The target is an immunoglobulin-like domain-containing protein from the coelacanth *Latimeria chalumnae*, and the sequence used here may be only one domain of it. The binder is a minibinder of 91 residues. Every structure and ranking below is a model's prediction, and no experiment has yet tested any of these effects.

Target sequence: FSPEKIQGDTVFQQDSILTVKEKEDVKLHCNFTTADLSPYLFWYQQYPGDSLKYILRKNKNGIDDKATGFNRFDAQLERDNTIILKIESVEVKDAAVYYCALSRT

Starting binder sequence: QSYYGIEEDLFPKALAFFRRRFPDVSPEELREVLEEDARTGRIELFYDERRGLYVLRVGNQVYLAESFEEVEDVLEEAFREFLEEWRRRNQ

In silico complex, binder last:
């Protein structure tokens, strides 16, 4: 199954599963490709057996929306088309699968 | 409430999509494959009203779209693969 079927956009995550040793800061990387000059990048969290939960979205101008309860979560967009989810002072409850995704503007 | 990982409000659209793109699949076989998809948790589909986006997860990939039509090509490719897998295992 190929992710390129939506307008040639792709994302790649080397690490999408977070297992946790408490009080560390964690960075999860996602590389993407898109023809959109100003894409929005999204992060989602999922616990086993649960539905996807939205965390935040970011474009080159900043994070313009973040869900309640994710104060320790931040994101950084790099020039090499990498979006990084940053989790400060990781807690056991942060152990989950994390997904990045693109939306077109 | 969801059916097979598909948000209840979207299920009529999903059913119409399956009939249109997989007309040779009987209702019984469709149900069987969707039940297997639900058991393995490999498909989720819902509409996020606050972001105005359809959210489709297939395995470890999340796809975002402003319209259901944009989701259809991804969902078709995924279901075709799942259907083929199901048929190999159950012949």
């Amino acid at each position: 199954f190929s992710p390129e079927k939506i307008q040639g956009d792709t994302v790649f995550q080397q690490d999408s599963i977070l297992t946790v040793k408490e009080k560390e800061d964690v960075k999860l990387h996602c590389n993407f490709t898109t023809a959109d000059l100003s894409p929005y990048l999204f992060w989602y969290q999922q616990y086993p057996g649960d539905s996807l939960k939205y965390i935040l979205r970011k474009n080159k101008n900043g994070i313009d929306d973040k869900a309640t309860g994710f104060n320790r979560f931040d994101a950084q967009l790099e020039r090499d088309n990498t979006i990084i989810l940053k989790i400060e002072s990781v807690e056991v409850k942060d152990a989950a699968v994390y997904y990045c995704a693109l939306s077109r503007t | 409430q969801s059916y097979y990982g598909i948000e209840e409000d979207l299920f009529p659209k999903a059913l119409a999509f399956f009939r249109r793109r997989f007309p040779d699949v009987s209702p019984e076989e469709l149900r069987e494959v969707l039940e297997e998809d639900a058991r393995t948790g490999r498909i989720e589909l819902f509409y996020d009203e606050r972001r105005g986006l359809y959210v489709l997860r297939v395995g470890n990939q999340v796809y975002l779209a402003e319209s259901f039509e944009e989701v259809e090509d991804v969902l078709e490719e995924a279901f075709r693969e799942f259907l083929e897998e199901w048929r190999r295992r159950n012949q």

The binder faces a patch made of several target strands and nearby loops. The strands offer a largely nonpolar and aromatic surface that includes Phe42, Tyr44, Tyr99 and Ala101, with the polar Gln46 among them. The loops add Leu52 and charged residues such as Asp65 and Lys66. In the starting model, the binder covers this patch with three strands. Its Phe46, Leu53, Val55, Val62 and Leu64 supply nonpolar contacts, while Glu44, Arg51 and Arg57 bring charge. One helix, carrying Val74, Glu77 and Ala78, reaches the target's Phe1. Each step below mutates the baseline, meaning the best design so far, and a mutation is kept only if the new design ranks higher.

The first step combines Glu70Ile + Glu81Gln, both on the binder's third helix. Neither glutamate has a steady contact with the target. The pair is computed to be strongly unfavorable, so the baseline stays as it is. The model no longer settles on a confident placement of the binder. The contacts do not explain why, and the two mutations cannot be told apart.

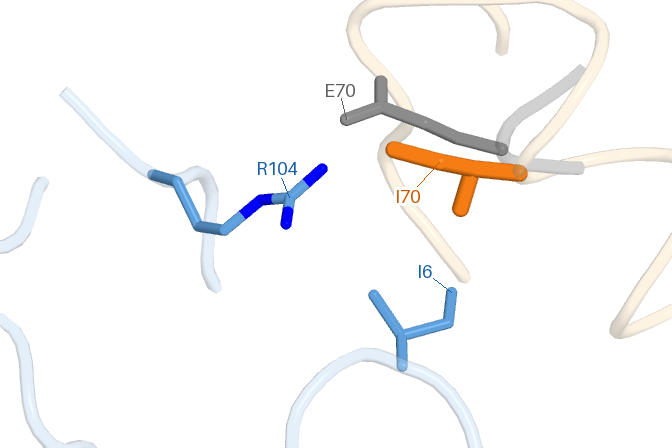
Binder mutation Glu70Ile, laid onto the earlier design's pose, with the old side chain in gray, the new one in orange and target residues Ile6 and Arg104 in blue. Only one of the repeated predictions is pictured each time, with dashes for its possible hydrogen bonds; the text counts only contacts that most of the models share.

The next step is Glu44Lys + Leu64Lys, on two binder strands. Glu44 hydrogen-bonds to the target's Gln46 and to the backbone of its Leu52, while Leu64 lies against target Phe42, Tyr44, Ala101 and Ser103. This design ranks far worse and is dropped, again without a confident pose. A likely reason is that lysine places a charge where Leu64 meets a mostly nonpolar surface, though the reversed charge at 44 may matter too.

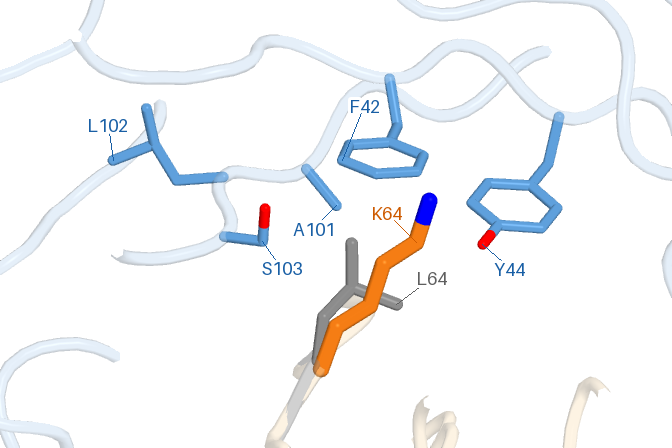
Binder mutation Leu64Lys, laid onto the earlier design's pose, with target residues Phe42, Tyr44, Ala101, Leu102 and Ser103.

Gln61Asn comes next, a single mutation on the third strand, where Gln61 only grazes the target's Val11. Predicted affinity is essentially unchanged, and the baseline stays. Asn61 makes the same marginal contact, and binder Asp73 now touches target Ile6. Exchanging one amide side chain for a slightly shorter one probably alters little at so light a contact.

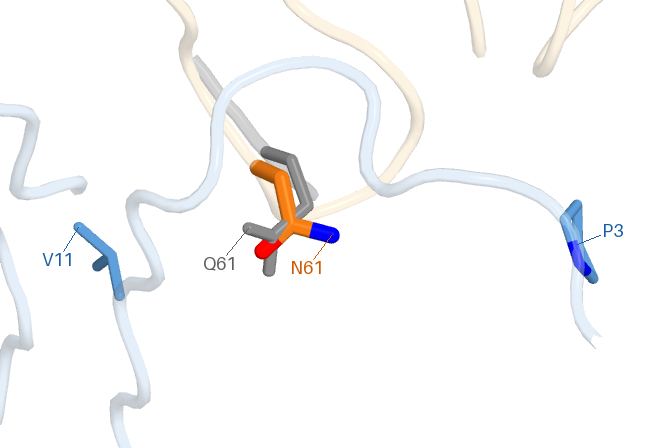
Binder mutation Gln61Asn, with target residues Pro3 and Val11.

Now Asn60Leu + Val71Leu are introduced together. Asn60, in a loop, has only a marginal contact with target Tyr99, and Val71, on the third helix, has no steady one. The pair ranks better, so both mutations are carried forward into a new baseline. Leu60 now sits firmly against Tyr99, although binder Val55 loses its packing on target Tyr44. A nonpolar side chain plausibly suits an aromatic ring better than an amide does. Leu71 still touches nothing steadily, and its share of the gain is unknown.

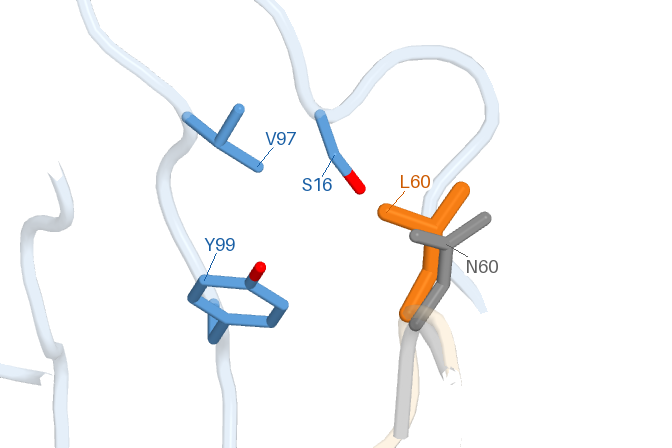
Binder mutation Asn60Leu, with target residues Ser16, Val97 and Tyr99.

Leu64Gln tests position 64 alone. In the baseline, Leu64 still packs against target Phe42, Tyr44, Ala101 and Ser103. The mutation is expected to reduce affinity severely, and it is not kept. No confident pose remains from which to read new contacts. Glutamine is similar in size to leucine but polar, so the likely problem is a polar group set against a mainly nonpolar surface.

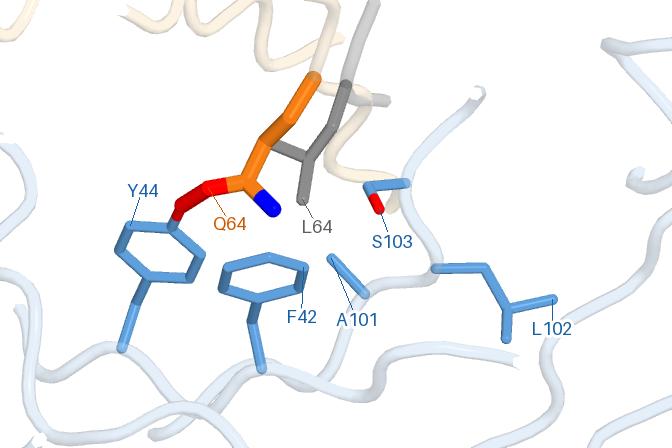
Binder mutation Leu64Gln, with target residues Phe42, Tyr44, Ala101, Leu102 and Ser103.

The following step pairs Glu44Ala + Asp73Phe. Glu44 hydrogen-bonds to the target's Gln46; Asp73, on the helix, has no steady contact. The design ranks far worse, and the baseline holds. Ala44 makes no steady contact, Phe73 finds none either, and binder Val62 loses its packing on target Leu52. Alanine cannot replace the side-chain hydrogen bond, which may explain part of the loss, but the new phenylalanine could also contribute.

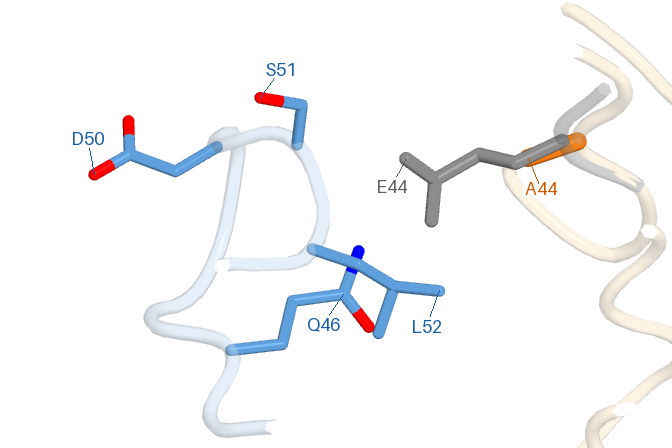
Binder mutation Glu44Ala, with target residues Gln46, Asp50, Ser51 and Leu52.

Val62Gly + Asp73Val follows. Val62, on the third strand, packs against four target residues: Tyr44, Leu52, Tyr99 and Ala101. Asp73 has no steady contact. Together the mutations are computed to be highly unfavorable, and they are discarded. The binder has no confident placement. Glycine has no side chain to fill the space valine occupied, a plausible cause, though Asp73Val cannot be excluded.

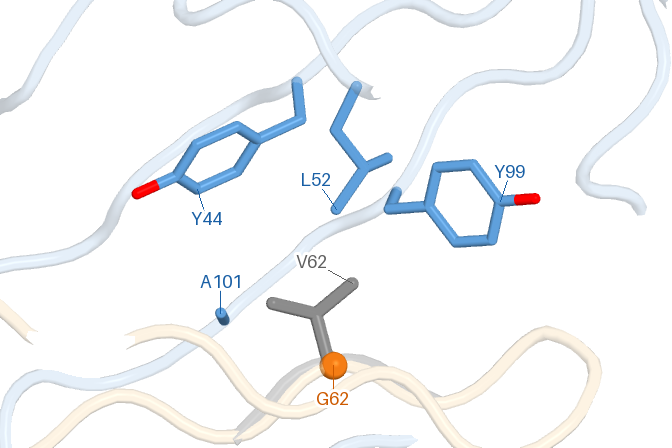
Binder mutation Val62Gly, laid onto the earlier design's pose, with target residues Tyr44, Leu52, Tyr99 and Ala101.

Tyr63Met + Ala78Leu shifts attention to the edge of the interface. In the current baseline, neither Tyr63 nor Ala78 makes a steady contact. The pair ranks worse, and the baseline stays. Yet the contacts increase: Met63 packs on target Phe1 and Pro3, Leu78 on Phe1, and binder Val74 and Glu77 also gain contacts near the start of the target chain. The added contacts do not explain the poorer ranking; they show that more touching need not mean better predicted binding.

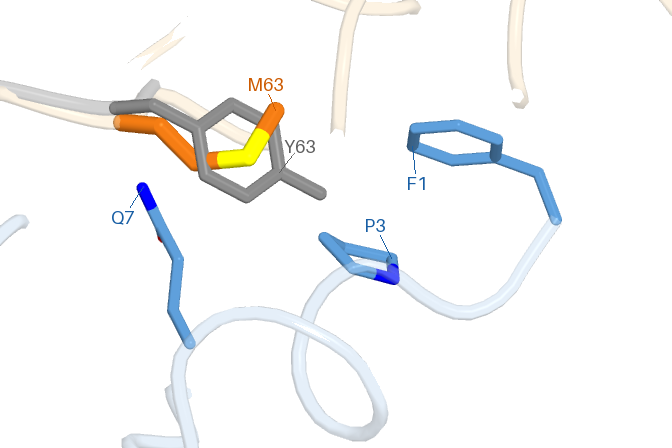
Binder mutation Tyr63Met, with target residues Phe1, Pro3 and Gln7.

Val62Ser + Glu77Asp returns to the third strand. Val62 has the same four target neighbors as before, Tyr44, Leu52, Tyr99 and Ala101, whereas Glu77 has no steady contact. This design ranks far lower and goes no further. Once more the model gives no pose to trust. Serine is smaller than valine and polar, which probably suits these largely nonpolar neighbors poorly, but the change at 77 came along with it.

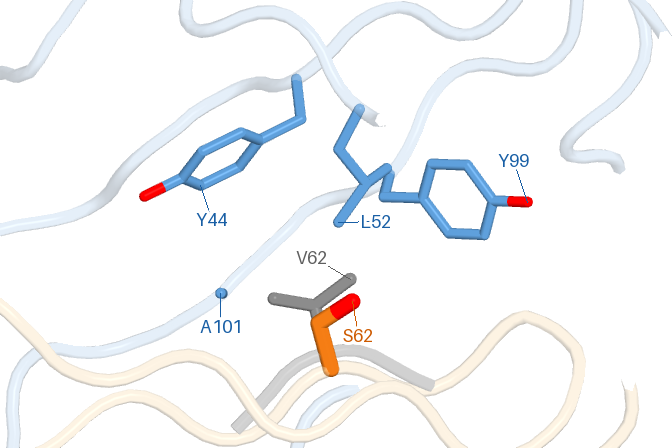
Binder mutation Val62Ser, laid onto the earlier design's pose, with target residues Tyr44, Leu52, Tyr99 and Ala101.

Arg51His is a single loop mutation. Arg51 packs on the target's Tyr54 and forms a salt bridge with its Asp65. The change is expected to enhance affinity, and His51 joins the baseline. The histidine touches target Phe42, Tyr54 and Arg57 and hydrogen-bonds to Tyr54 and Asp65. Next to it, binder Arg50 gains packing on Tyr54 and a hydrogen bond to the backbone of target Lys66. Histidine is both aromatic and able to hydrogen-bond, so it may suit this mixed corner, with its neighbor helping.

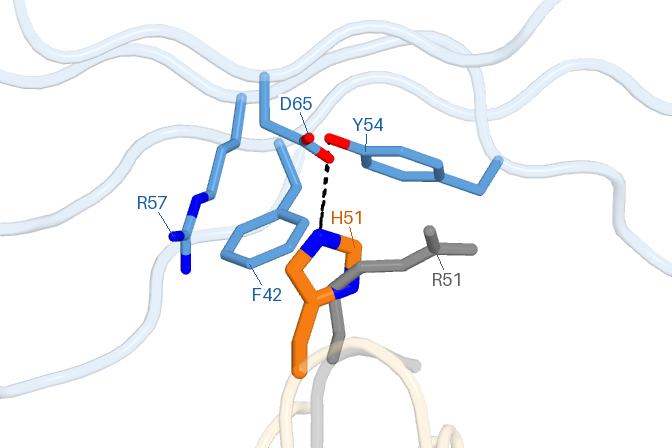
Binder mutation Arg51His, with target residues Phe42, Tyr54, Arg57 and Asp65.

Phe46Ile + Val55Ser alters two neighboring binder strands. Phe46 packs on the target's Leu52, and Val55 lightly touches Tyr44 and Leu52. The pair ranks far worse, leaving the baseline unchanged. Ile46 loses its steady contact, and Ser55 keeps only a faint one with Leu52. A new salt bridge between binder Glu77 and target Lys5 does not make up for this. The smaller side chain at 46 may simply fail to reach Leu52, but the two mutations are not separated.

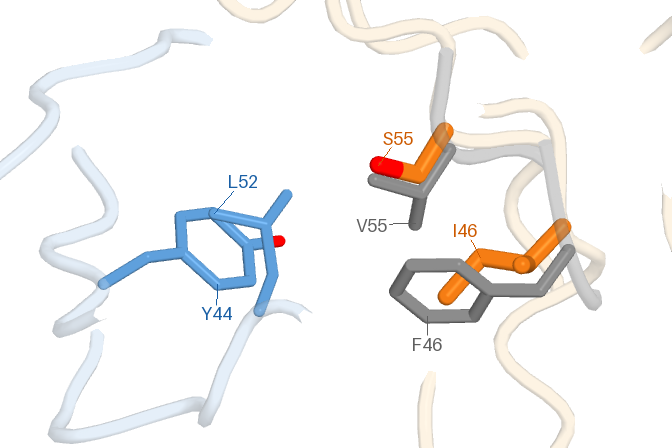
Binder mutations Val55Ser and Phe46Ile, with target residues Tyr44 and Leu52.

Arg50Asp + Val62Arg comes next. Arg50 packs on target Tyr54, forms a salt bridge with Asp65 and hydrogen-bonds to the backbone of Lys66; Val62 packs on Tyr44, Leu52, Tyr99 and Ala101. The result is computed to be profoundly unfavorable, so neither mutation is kept. Confidence in the pose is lost. Asp50 would bring negative charge toward the target's negative Asp65, and Arg62 would put a charge among mostly nonpolar neighbors. Either could do harm, and this step cannot apportion it.

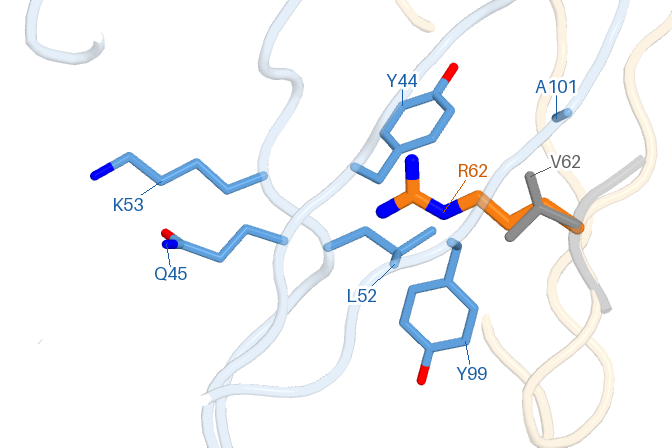
Binder mutation Val62Arg, laid onto the earlier design's pose, with target residues Tyr44, Gln45, Leu52, Lys53, Tyr99 and Ala101.

Glu44Gly + Leu53Phe again involves the first two strands. Glu44 hydrogen-bonds to target Gln46 and to the backbone of Leu52, and Leu53 packs on Phe42 and Ser103. The design ranks far worse, and the baseline remains. Gly44 has no steady contact, Phe53 keeps Phe42 but not Ser103, and binder Val62 loses Tyr44. Glycine has no side chain with which to form Glu44's hydrogen bonds, a probable part of the cost, while the bulkier Phe53 may add to it.

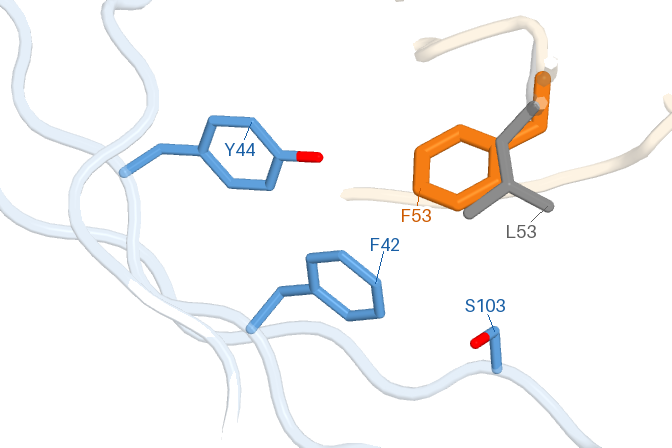
Binder mutation Leu53Phe, with target residues Phe42, Tyr44 and Ser103.

Leu64Ala is another single test of position 64, where Leu64 now packs on target Phe42, Tyr44, Ala101, Leu102 and Ser103. It ranks worse, though not by the wide margin seen with glutamine, and is not adopted. Ala64 only brushes Ile6, Leu102 and Ser103. Alanine remains nonpolar but is much smaller, so lost contact is the likely reason.

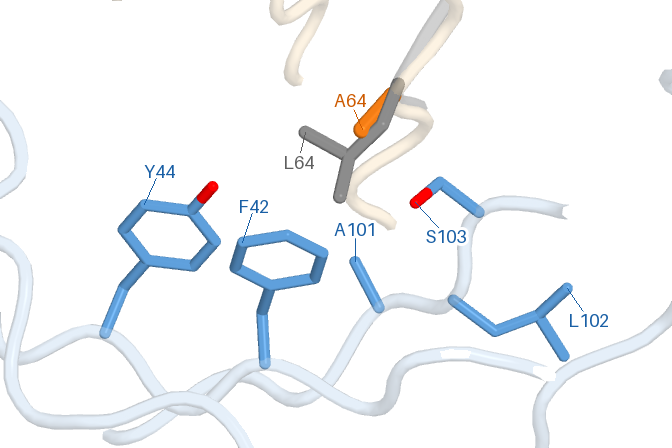
Binder mutation Leu64Ala, with target residues Phe42, Tyr44, Ala101, Leu102 and Ser103.

Tyr63Phe removes one hydroxyl group from a residue with no steady target contact in the baseline. The ranking hardly moves, and the baseline is retained. Phe63 does pack on the target's Glu4 and Ile6, but these contacts bring no clear predicted benefit. The two side chains are alike in size and aromaticity, which fits the small effect.

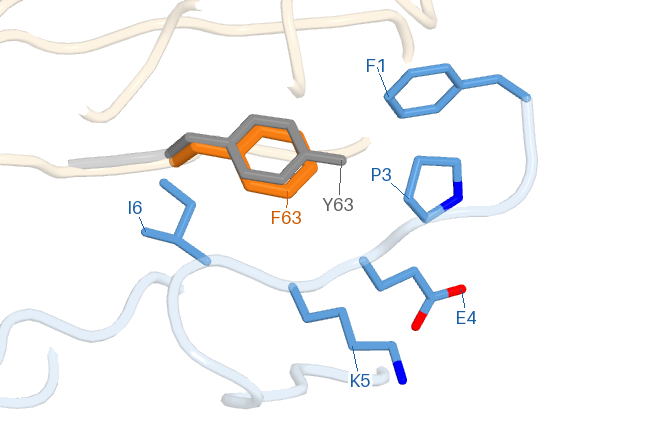
Binder mutation Tyr63Phe, with target residues Phe1, Pro3, Glu4, Lys5 and Ile6.

Val62Leu + Leu64Ser changes two neighbors in the nonpolar center. Val62 packs on target Tyr44, Leu52, Tyr99 and Ala101; Leu64 on Phe42, Tyr44, Ala101, Leu102 and Ser103. The pair is expected to reduce affinity drastically, and the baseline stands. No reliable pose emerges. Ser64 is small and polar, a likely fault at this spot, but whether Leu62 would be tolerated by itself remains open.

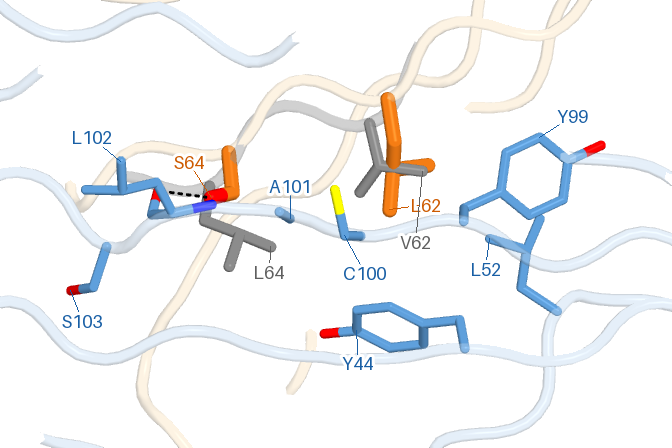
Binder mutations Val62Leu and Leu64Ser, with target residues Tyr44, Leu52, Tyr99, Cys100, Ala101, Leu102 and Ser103.

Arg57Val replaces a long, charged side chain on the second strand, one that packs on target Tyr99. It ranks far worse, and Arg57 is kept. Val57 only skims target Leu52, and binder Glu44 loses its hydrogen bond to that residue's backbone. Binder Gln61 and Tyr63 gain contacts with target Glu4, without rescuing the design. Valine is probably too short to replace arginine's contact with Tyr99.

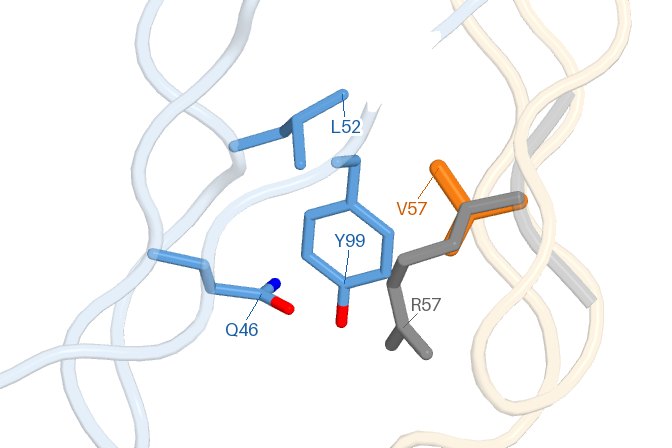
Binder mutation Arg57Val, with target residues Gln46, Leu52 and Tyr99.

The best design is therefore the baseline carrying Asn60Leu, Val71Leu and Arg51His, and it ranks far better than the starting binder in the predictions.

Final binder sequence: QSYYGIEEDLFPKALAFFRRRFPDVSPEELREVLEEDARTGRIELFYDERHGLYVLRVGLQVYLAESFEELEDVLEEAFREFLEEWRRRNQ

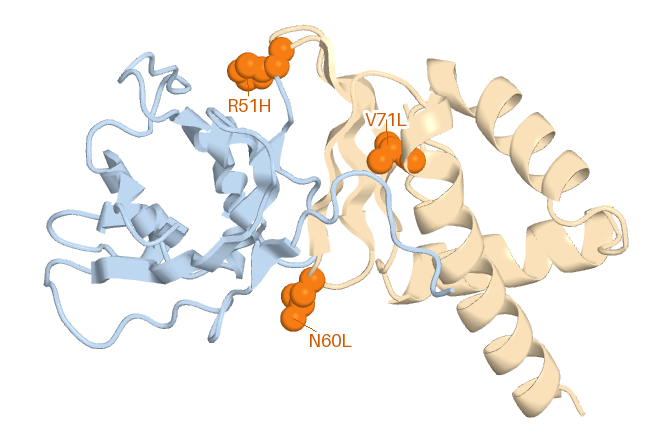
The whole final complex, with the target in pale blue, the binder in pale orange and the side chains that differ from the start as orange spheres.

What the predictions favor for this target is a nonpolar center with polar and charged groups placed around it. Binder position 64 has the clearest evidence: leucine is preferred, alanine alone costs affinity in the model, and glutamine alone costs far more. Position 62 seems to want valine against Tyr44, Leu52, Tyr99 and Ala101, since glycine, serine, arginine and leucine all appear in failing designs, though always beside another mutation. Phe46 and Leu53 look worth keeping on similar, paired evidence.

Position 57 favors arginine over valine in a single test. Glutamate at 44 pairs well with Gln46 and the backbone of Leu52, and designs with lysine, alanine or glycine there all rank far worse, again with partners. Near Asp65, histidine at 51 is predicted to beat arginine, while Arg50 offers a positive charge that aspartate would reverse. Leucine at 60 suits Tyr99, though its benefit is not separated from that of Leu71.

Positions 61 and 63 tolerate close substitutes, and extra contacts near the start of the target chain bring no reliable gain. The main things to avoid are polar or charged side chains in the nonpolar center and the loss of Glu44 or Arg57. Helix mutations also deserve caution, because Glu70Ile + Glu81Gln fails for reasons the contacts do not reveal.